The target is a histidine kinase-like protein from Actinomycetes.

Target sequence: MPVVRFGFSPAPVHVRTARLVASSVAQQAPLPGELLSEVRQATGEACSRAVVRHRRFGISDLVRMQLTIGAHFVAEVADFAPVTSTQLRDVSPDPADLTTQTADDDTLTEEVALTLLAGLVTDLQVIEAPDGIGSIVRMSWPL

Starting nanobody, numbered sequentially along the chain: DVQLVESGGGLVQPGGSLRLSCAASESVVSKNSMAWYRQGPGEQRELVAVINTKGEIAYADSVKGRFTISRDNAKNMVYLLMSNLRPEDTAVYYCNRFRGEPWGQGTQVTVSS

Folding the sequences together gives this model.
Amino acid sequence: MPVVRFGFSPAPVHVRTARLVASSVAQQAPLPGELLSEVRQATGEACSRAVVRHRRFGISDLVRMQLTIGAHFVAEVADFAPVTSTQLRDVSPDPADLTTQTADDDTLTEEVALTLLAGLVTDLQVIEAPDGIGSIVRMSWPL
Amino acid sequence: DVQLVESGGGLVQPGGSLRLSCAASESVVSKNSMAWYRQGPGEQRELVAVINTKGEIAYADSVKGRFTISRDNAKNMVYLLMSNLRPEDTAVYYCNRFRGEPWGQGTQVTVSS
């Protein structure tokens, strides 16, 4: 069962590279073109979210990624941010109010990314570490 | 060198309150995300709360609504106010930079009838 593992520094510039690696690995799987497009978008969003989570708490550890080709194409993005995030801004702003009620760009980006992932990927899991540090976003597509 | 001294632990009855304090080296609190951790007997150390440099906070689900993390940059102090304590909160509590090392000695909190 082919497995690709890599890490990247938590900076926005590296998300593009991580997405390209994920796309390249996904092209080796027998995915229909529509699902391949979904893989590209979802892995980009998951990696972007992980970068935001690391930057929010000053975490310099690598974001980790694992890609598996088996009965499913599985993409996993691991971060080391706190698992629980009752933020001071836990309430989602009204979309009409976003321009007048300032939200932290990182908070908004993180919430939007998870919402987009939930709409993009039917088989989505967020797996949280029991010690409260770190989580894995697991995305799965049938082959 | 980063130095961290935890204090304020003790024996308390269920439902009681304690305030833990963490005295840190100069500039450490203002420049880092700061966290409280705890480790029960035979257990892995777990995150309790973290506060970043912008004042954003995350709590473990098990303590949400009962514990409050705060910091005082001018005094290089981090605090954990613990309310409505339960026996399962019994642990050694540690303060540190989030994902930082080394560790202090911690402060023991025991919740018992």
């Amino acid at each position: 069962m082919p497995v690709v593992r890599f890490g990247f520094s938590p900076a926005p510039v590296h998300v593009r590279t991580a997405r390209l690696v994920a796309s390249s690995v996904a092209q080796q799987a027998p995915l229909p073109g529509e699902l391949l497009s979904e893989v590209r978008q979802a892995t980009g969003e998951a990696c972007s979210r992980a970068v935001v989570r690391h930057r929010r708490f000053g975490i310099s550890d690598l974001v980790r990624m694992q890609l598996t080709i088996g009965a499913h194409f599985v993409a996993e993005v691991a971060d080391f941010a706190p698992v629980t995030s009752t933020q001071l801004r836990d309430v989602s702003p009204d979309p009409a109010d976003l321009t007048t009620q300032t939200a932290d760009d990182d908070t908004l980006t993180e919430e939007v990314a998870l919402t987009l992932l939930a709409g993009l990927v039917t088989d989505l899991q967020v797996i949280e570490a029991p010690d409260g540090i770190g989580s894995i976003v697991r995305m799965s597509w049938p082959l | 060198d980063v130095q961290l001294v935890e204090s304020g632990g003790g024996l308390v009855q269920p439902g009681g309150s304690l305030r833990l304090s963490c005295a840190a080296s100069e500039s450490v609190v203002s420049k880092n995300s700061m966290a409280w951790y705890r480790q029960g007997p035979g257990e892995q150390r777990e995150l309790v709360a973290v506060i970043n440099t912008k004042g954003e906070i995350a709590y473990a689900d098990s303590v949400k609504g009962r514990f409050t993390i705060s910091r005082d940059n001018a005094k290089n102090m981090v605090y954990l106010l613990m309310s409505n304590l339960r026996p399962e909160d019994t642990a050694v509590y540690y303060c540190n930079r989030f994902r930082g090392e080394p560790w202090g000695q911690g402060t023991q909190v025991t919740v018992s009838s």

All structures and binding outcomes here come from computation, not experiment.

## Variant 1: p.Glu56Trp

The binder with p.Glu56Trp is predicted to be a much weaker hit than the reference, which is the starting design. In the reference, Glu56 of CDR2 forms a salt bridge with target Arg56, although it also lies near the like-charged target Asp104. The variant cannot be placed on the target with confidence. Tryptophan removes both the attraction and the repulsion and adds a large ring, so the lost charge pair, the extra bulk or both may be responsible.

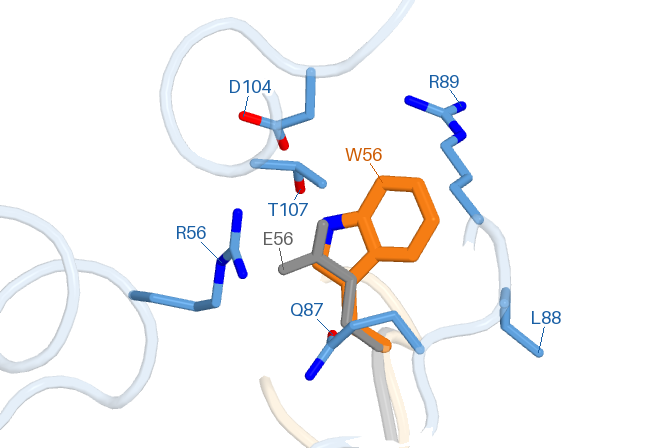
The p.Glu56Trp variant laid onto the reference pose near target Arg56, Leu88 and Asp104, with the old side chain gray, the new one orange and target residues blue. The close-ups each come from a single predicted structure, whose polar contacts are dashed; only those that persist from model to model count as bonds in the text.

## Variant 2: p.Ile57Leu

The p.Ile57Leu variant's predicted affinity for the target is lower than that of the reference. Binder Ile57, in CDR2, only grazes target Thr86 and Gln87, and leucine does the same, so the contacts do not explain the drop. Isoleucine branches at its beta carbon, next to the backbone, whereas leucine branches one atom further out. That difference could affect the local shape of CDR2.

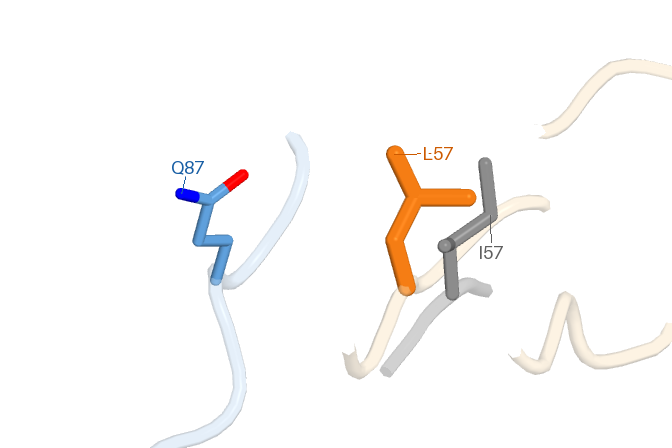
Close-up of p.Ile57Leu with target Gln87.

## Variant 3: p.Ser33Gly and p.Tyr59Arg

By the model's reckoning, the variant with p.Ser33Gly and p.Tyr59Arg is a far weaker binder than the reference. Ser33, in CDR1, rests against target Phe57 and hydrogen-bonds to its backbone. Binder Tyr59, in CDR2, uses its own backbone to hydrogen-bond to target Thr84. No reliable binding mode emerges for the variant. Glycine has no side chain to replace the serine contacts, while arginine could in principle keep a backbone bond. This makes position 33 a plausible cause, but the two mutations are not tested separately.

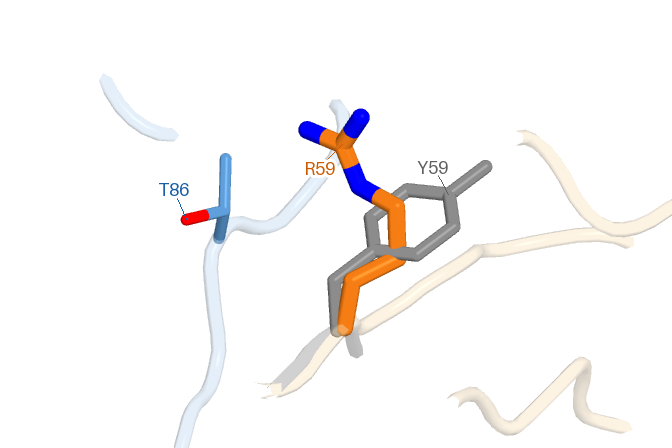
The p.Tyr59Arg mutation near target Thr86, with the variant laid onto the reference pose.

## Variant 4: p.Gly55Phe and p.Glu56Trp

If p.Gly55Phe and p.Glu56Trp are introduced into the binder, binding is expected to weaken sharply. Gly55, in CDR2, lightly brushes target Leu88, and its neighbour Glu56 pairs with target Arg56. With large aromatic rings at both positions, the model finds no convincing arrangement for the complex. The tryptophan alone already causes a large predicted loss, so phenylalanine evidently does not rescue it, but its own effect is unknown.

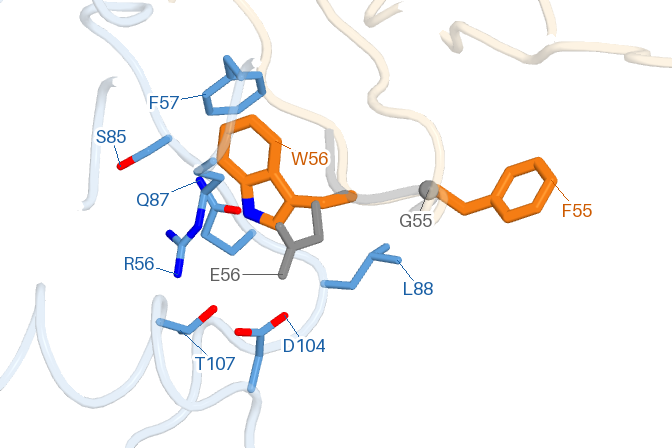
The p.Gly55Phe and p.Glu56Trp mutations laid onto the reference pose, near target Arg56, Phe57, Leu88 and Asp104.

## Variant 5: p.Val28Ile and p.Gly55Glu

With p.Val28Ile and p.Gly55Glu, predicted engagement of the target intensifies. Position 28, in CDR1, makes no consistent contact with the target as either valine or isoleucine. At position 55, glutamate gives up glycine's faint touch on target Leu88 and finds no stable partner. Direct contacts therefore do not account for the gain. An indirect effect on loop shape or overall charge is possible, and neither mutation can be credited alone. Both are carried forward, and this variant becomes the reference.

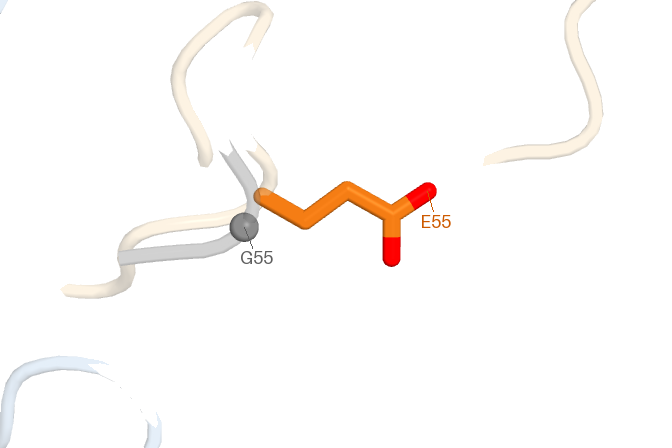
Close-up of p.Gly55Glu, with no target residue near enough to be drawn.

## Variant 6: p.Tyr59Ser and p.Phe98Arg

Against the target, the variant with p.Tyr59Ser and p.Phe98Arg is predicted to perform far worse than the reference. Binder Tyr59 now makes only marginal contact with target Thr84. Phe98, in CDR3, is much more involved, nestling among target Phe57, Ile59, Ala81, Pro82 and Ile133. The variant's position on the target is uncertain. Burying a charged arginine in this nonpolar pocket would be costly and is a likely explanation, although the serine may contribute.

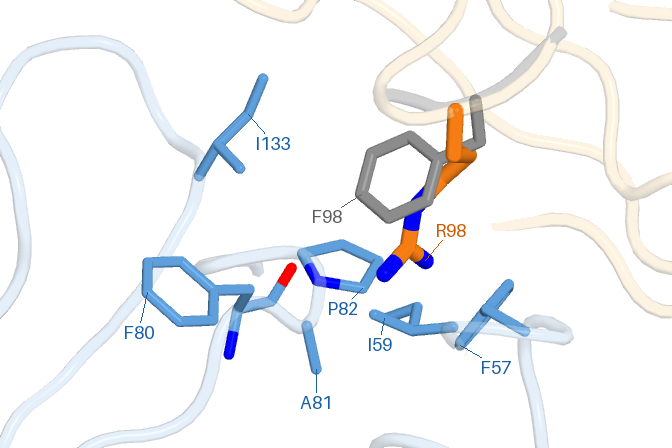
The p.Phe98Arg mutation among target Phe57, Ile59, Ala81, Pro82 and Ile133, with the variant laid onto the reference pose.

## Variant 7: p.Val50Ser and p.Tyr59Asn

The binder with p.Val50Ser and p.Tyr59Asn is a much weaker predicted hit than the reference. Val50, in CDR2, lies against target Phe57 and Pro82, two of the residues that also surround binder Phe98. Binder Tyr59 just reaches target Thr84. The model cannot settle on a complex for this variant. Serine is smaller and more polar than valine and would probably cover those two rings poorly, though its effect cannot be separated from that of the asparagine.

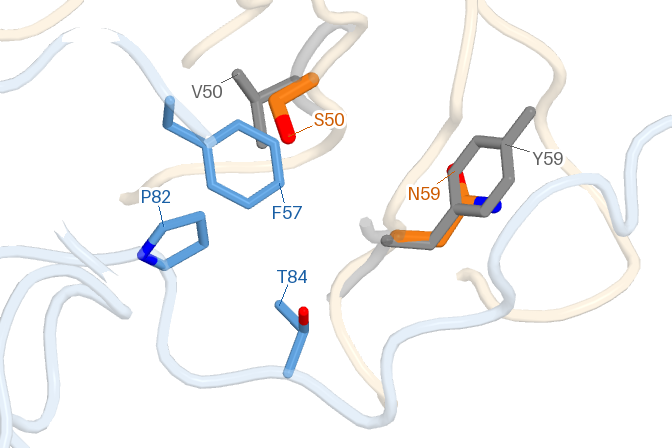
The p.Val50Ser and p.Tyr59Asn mutations laid onto the reference pose, near target Phe57, Pro82 and Thr84.

## Variant 8: p.Tyr59Ser and p.Arg99Val

With p.Tyr59Ser and p.Arg99Val, the variant's computed affinity is far lower than that of the reference. Arg99, in CDR3, does two jobs: it lies along target Ile59, Phe80 and Ile133, and its charged tip forms a salt bridge with target Asp61. Valine has neither the reach nor the charge, and no dependable binding mode is found. Binder Tyr59 has little contact to lose, but every variant that replaces it fares badly, always alongside another mutation. It cannot be assumed to be dispensable.

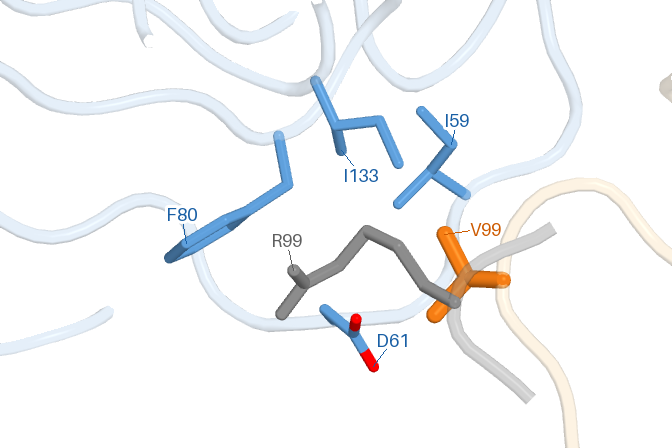
Close-up of p.Arg99Val with target Ile59, Asp61, Phe80 and Ile133.

## Variant 9: p.Phe98Thr

The model rates the p.Phe98Thr variant a far weaker binder than the reference. The phenylalanine ring spans the pocket formed by target Phe57, Ile59, Ala81, Pro82 and Ile133, and with threonine in its place the complex is no longer well defined. This single mutation shows that position 98 matters in its own right. A short, polar side chain probably leaves too much of the pocket empty.

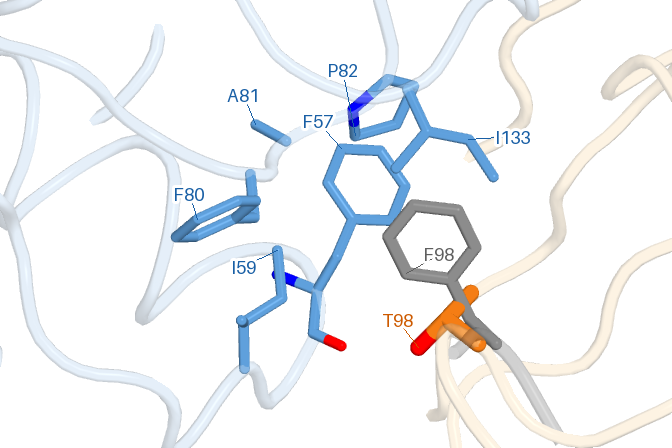
The p.Phe98Thr variant laid onto the reference pose, with target Phe57, Ile59, Ala81, Pro82 and Ile133.

## Variant 10: p.Ile57His

Introducing p.Ile57His is expected to weaken binding greatly. Binder Ile57 skims target Thr86, Gln87 and Leu88, whereas histidine keeps no regular contact. The adjacent binder Ala58 also loses its packing against target Pro82. These changes look small for so large a drop. Like leucine, histidine lacks a beta branch, which again suggests that this position acts through the shape of CDR2.

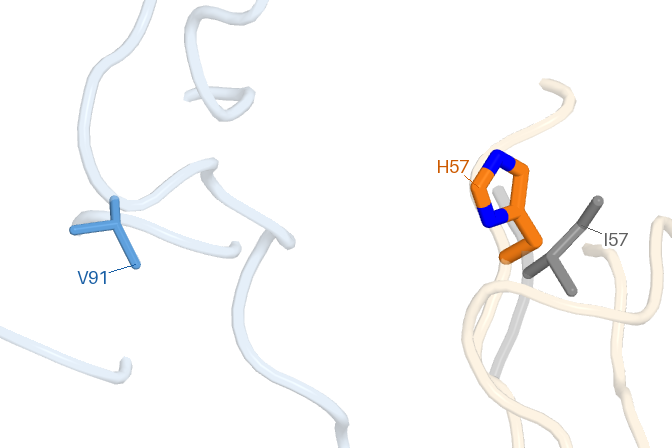
Close-up of p.Ile57His with target Val91.

## Variant 11: p.Phe98Tyr

Engagement of the target by the p.Phe98Tyr variant is predicted to strengthen. Tyrosine keeps the ring's contacts with target Ile59, Ala81, Pro82 and Ile133, loses the one with target Phe57, and adds a hydrogen bond to the backbone of target Phe80. Elsewhere, binder Glu56 is no longer close to the like-charged target Asp104, though it lies near target Asp106. The gain plausibly comes from keeping a ring that fills the pocket while adding a hydroxyl that meets an exposed backbone group. The mutation is carried forward into the new reference.

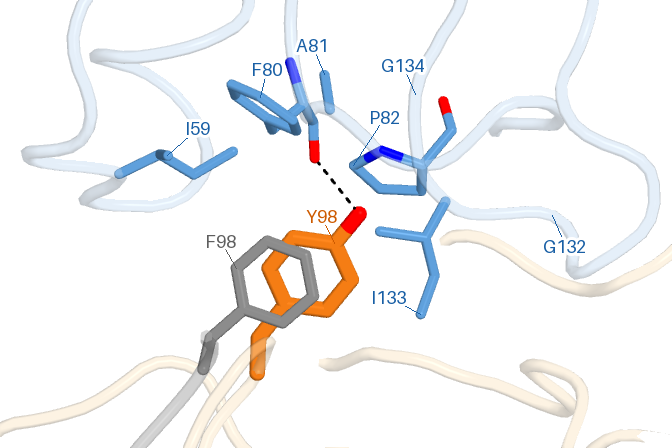
Close-up of p.Phe98Tyr with target Ile59, Phe80, Ala81, Pro82 and Ile133.

## Variant 12: p.Asn52Glu and p.Arg99Pro

The variant with p.Asn52Glu and p.Arg99Pro performs far worse than the reference in the prediction. Asn52, in CDR2, hydrogen-bonds to the backbone of target Arg56 and sits against target Phe57. Binder Arg99 pairs with target Asp61 and leans on target Phe80 and Ile133. The model gives no trustworthy placement for the variant. Glutamate is longer than asparagine and cannot donate a side-chain hydrogen bond, while proline removes the salt bridge and constrains the CDR3 backbone. Either could be enough to explain the loss.

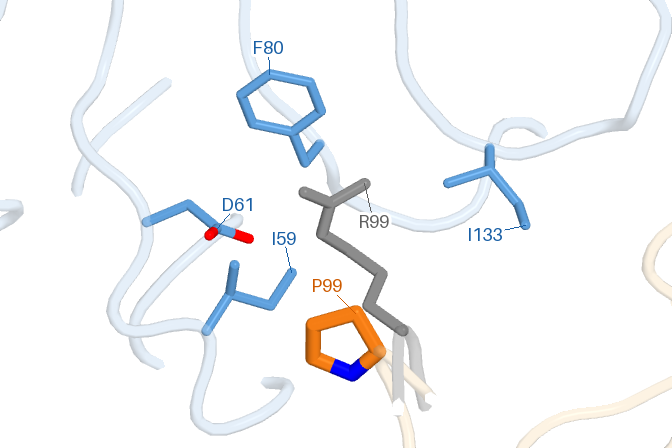
The p.Arg99Pro mutation near target Ile59, Asp61, Phe80 and Ile133, with the variant laid onto the reference pose.

## Variant 13: p.Tyr98Pro

The binder with p.Tyr98Pro is modelled as a much weaker hit than the reference. Tyr98 supplies both nonpolar packing and the hydrogen bond to the backbone of target Phe80, and with proline the binder has no clear seat on the target. Proline is largely nonpolar, but its small ring folds back onto the main chain. It probably cannot reach into the pocket and may also distort CDR3.

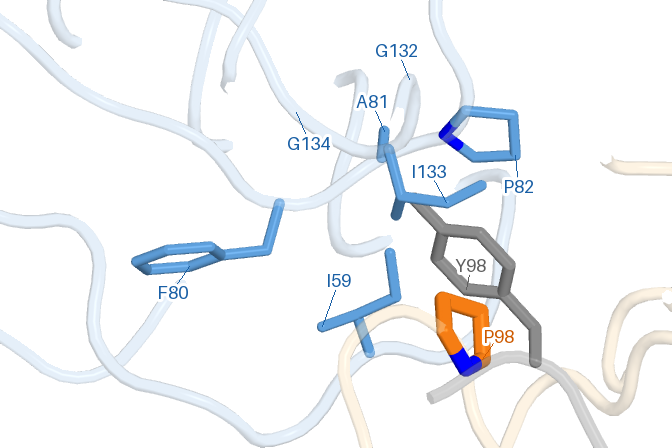
Close-up of p.Tyr98Pro with target Ile59, Phe80, Ala81, Pro82 and Ile133.

## Variant 14: p.Ile57Thr

The p.Ile57Thr variant's predicted affinity is about the same as that of the reference. Binder Ile57 makes glancing contact with target Gln87, Leu88 and Asp90, and threonine holds none of these steadily. Binder Leu47 loses its packing on target Ile133, binder Ala58 loses target Pro82, and binder Glu56 returns to the vicinity of target Asp104, all at little apparent cost. The lost Ala58 contact is thus unlikely to explain the histidine result by itself. Threonine shares isoleucine's beta branch, which supports the idea that shape counts more than hydrophobicity here. The reference keeps Ile57.

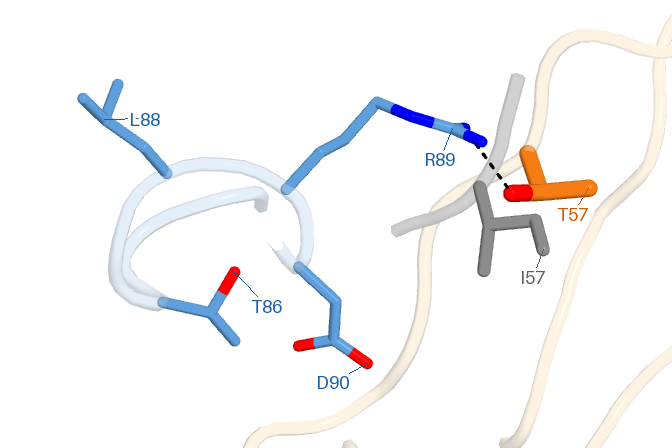
Close-up of p.Ile57Thr with target Thr86, Leu88, Arg89 and Asp90.

## Variant 15: p.Tyr98His and p.Arg99Glu

According to the model, the variant with p.Tyr98His and p.Arg99Glu is a far weaker binder than the reference. Binder Tyr98 fills the nonpolar pocket and bonds to the target Phe80 backbone, while binder Arg99 pairs with target Asp61. The variant yields no credible complex. Histidine is smaller and more polar than tyrosine, and glutamate would put a negative charge where it faces Asp61. Both are plausible liabilities, and their shares are unknown.

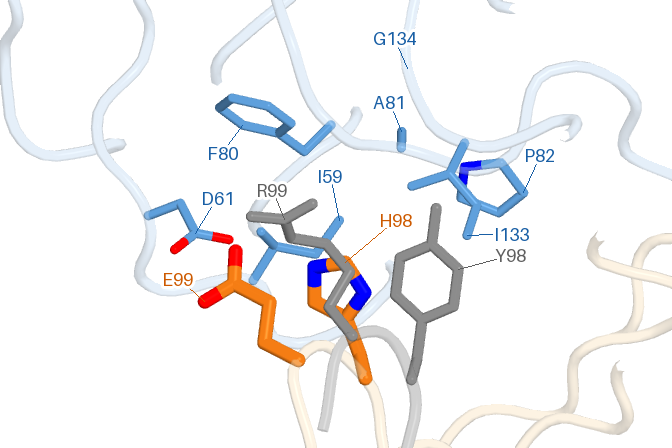
The p.Tyr98His and p.Arg99Glu mutations laid onto the reference pose, near target Ile59, Asp61, Phe80, Pro82 and Ile133.

## Variant 16: p.Glu56Ile and p.Ile57Val

If p.Glu56Ile and p.Ile57Val are introduced, predicted binding weakens severely. Binder Glu56 forms its salt bridge with target Arg56 and touches target Ala103, with the like-charged target Asp106 nearby. Binder Ile57 is only at the fringe of target Gln87, Leu88 and Asp90. How the variant would sit on the target is unresolved. Valine retains the beta branch, so the lost salt bridge is the likelier cause, in line with the tryptophan result at position 56. Neither mutation is tested alone, however.

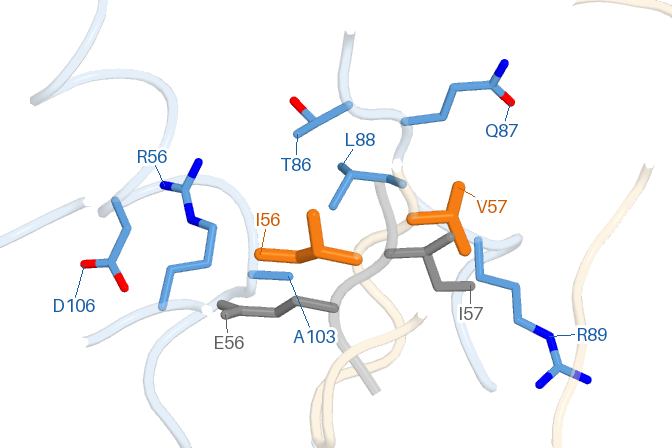
Close-up of p.Glu56Ile and p.Ile57Val with target Arg56, Gln87, Leu88, Ala103 and Asp106.

## Final design and target preferences

The best design overall is variant 11, which carries p.Val28Ile, p.Gly55Glu and p.Phe98Tyr. It is predicted to bind far better than the starting nanobody, and its interface is modelled with confidence.

Final sequence: DVQLVESGGGLVQPGGSLRLSCAASESIVSKNSMAWYRQGPGEQRELVAVINTKEEIAYADSVKGRFTISRDNAKNMVYLLMSNLRPEDTAVYYCNRYRGEPWGQGTQVTVSS

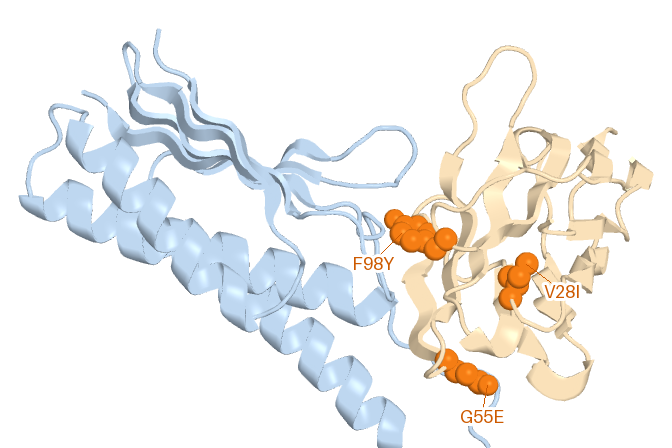
The whole final complex, with the target pale blue, the binder pale orange and the side chains that differ from the start shown as orange spheres.

The predictions favor a binder that covers the nonpolar patch formed by the target's helical Phe57 and its loop residues Ile59, Phe80, Ala81, Pro82 and Ile133. Binder position 98 is the best-supported anchor. It suits a large aromatic ring, with tyrosine preferred, apparently because it also bonds to the target backbone. Threonine and proline are strongly disfavored there, as are the combinations containing arginine or histidine.

Around that anchor, the predictions favor keeping two charge pairs: binder Glu56 with target Arg56, and a long, positive binder Arg99 with target Asp61. They also favor small polar side chains at binder Ser33 and Asn52 to meet the target backbone, and a compact hydrophobic one at Val50. The evidence for positions 33, 50, 52 and 99, and for keeping binder Tyr59, comes only from paired mutations. The nanobody's framework residues Tyr37, Glu46 and Leu47 cover the target loop from Asp131 to Ile133, with Leu47 adding a backbone hydrogen bond, but none of them is varied.

Residues with little contact matter too. Binder position 57 does best with beta-branched isoleucine or threonine, and Ile28 and Glu55 help as a pair without any steady contact. The changes the predictions most argue against are shrinking the ring at position 98, removing either salt bridge, and putting leucine or histidine at binder position 57.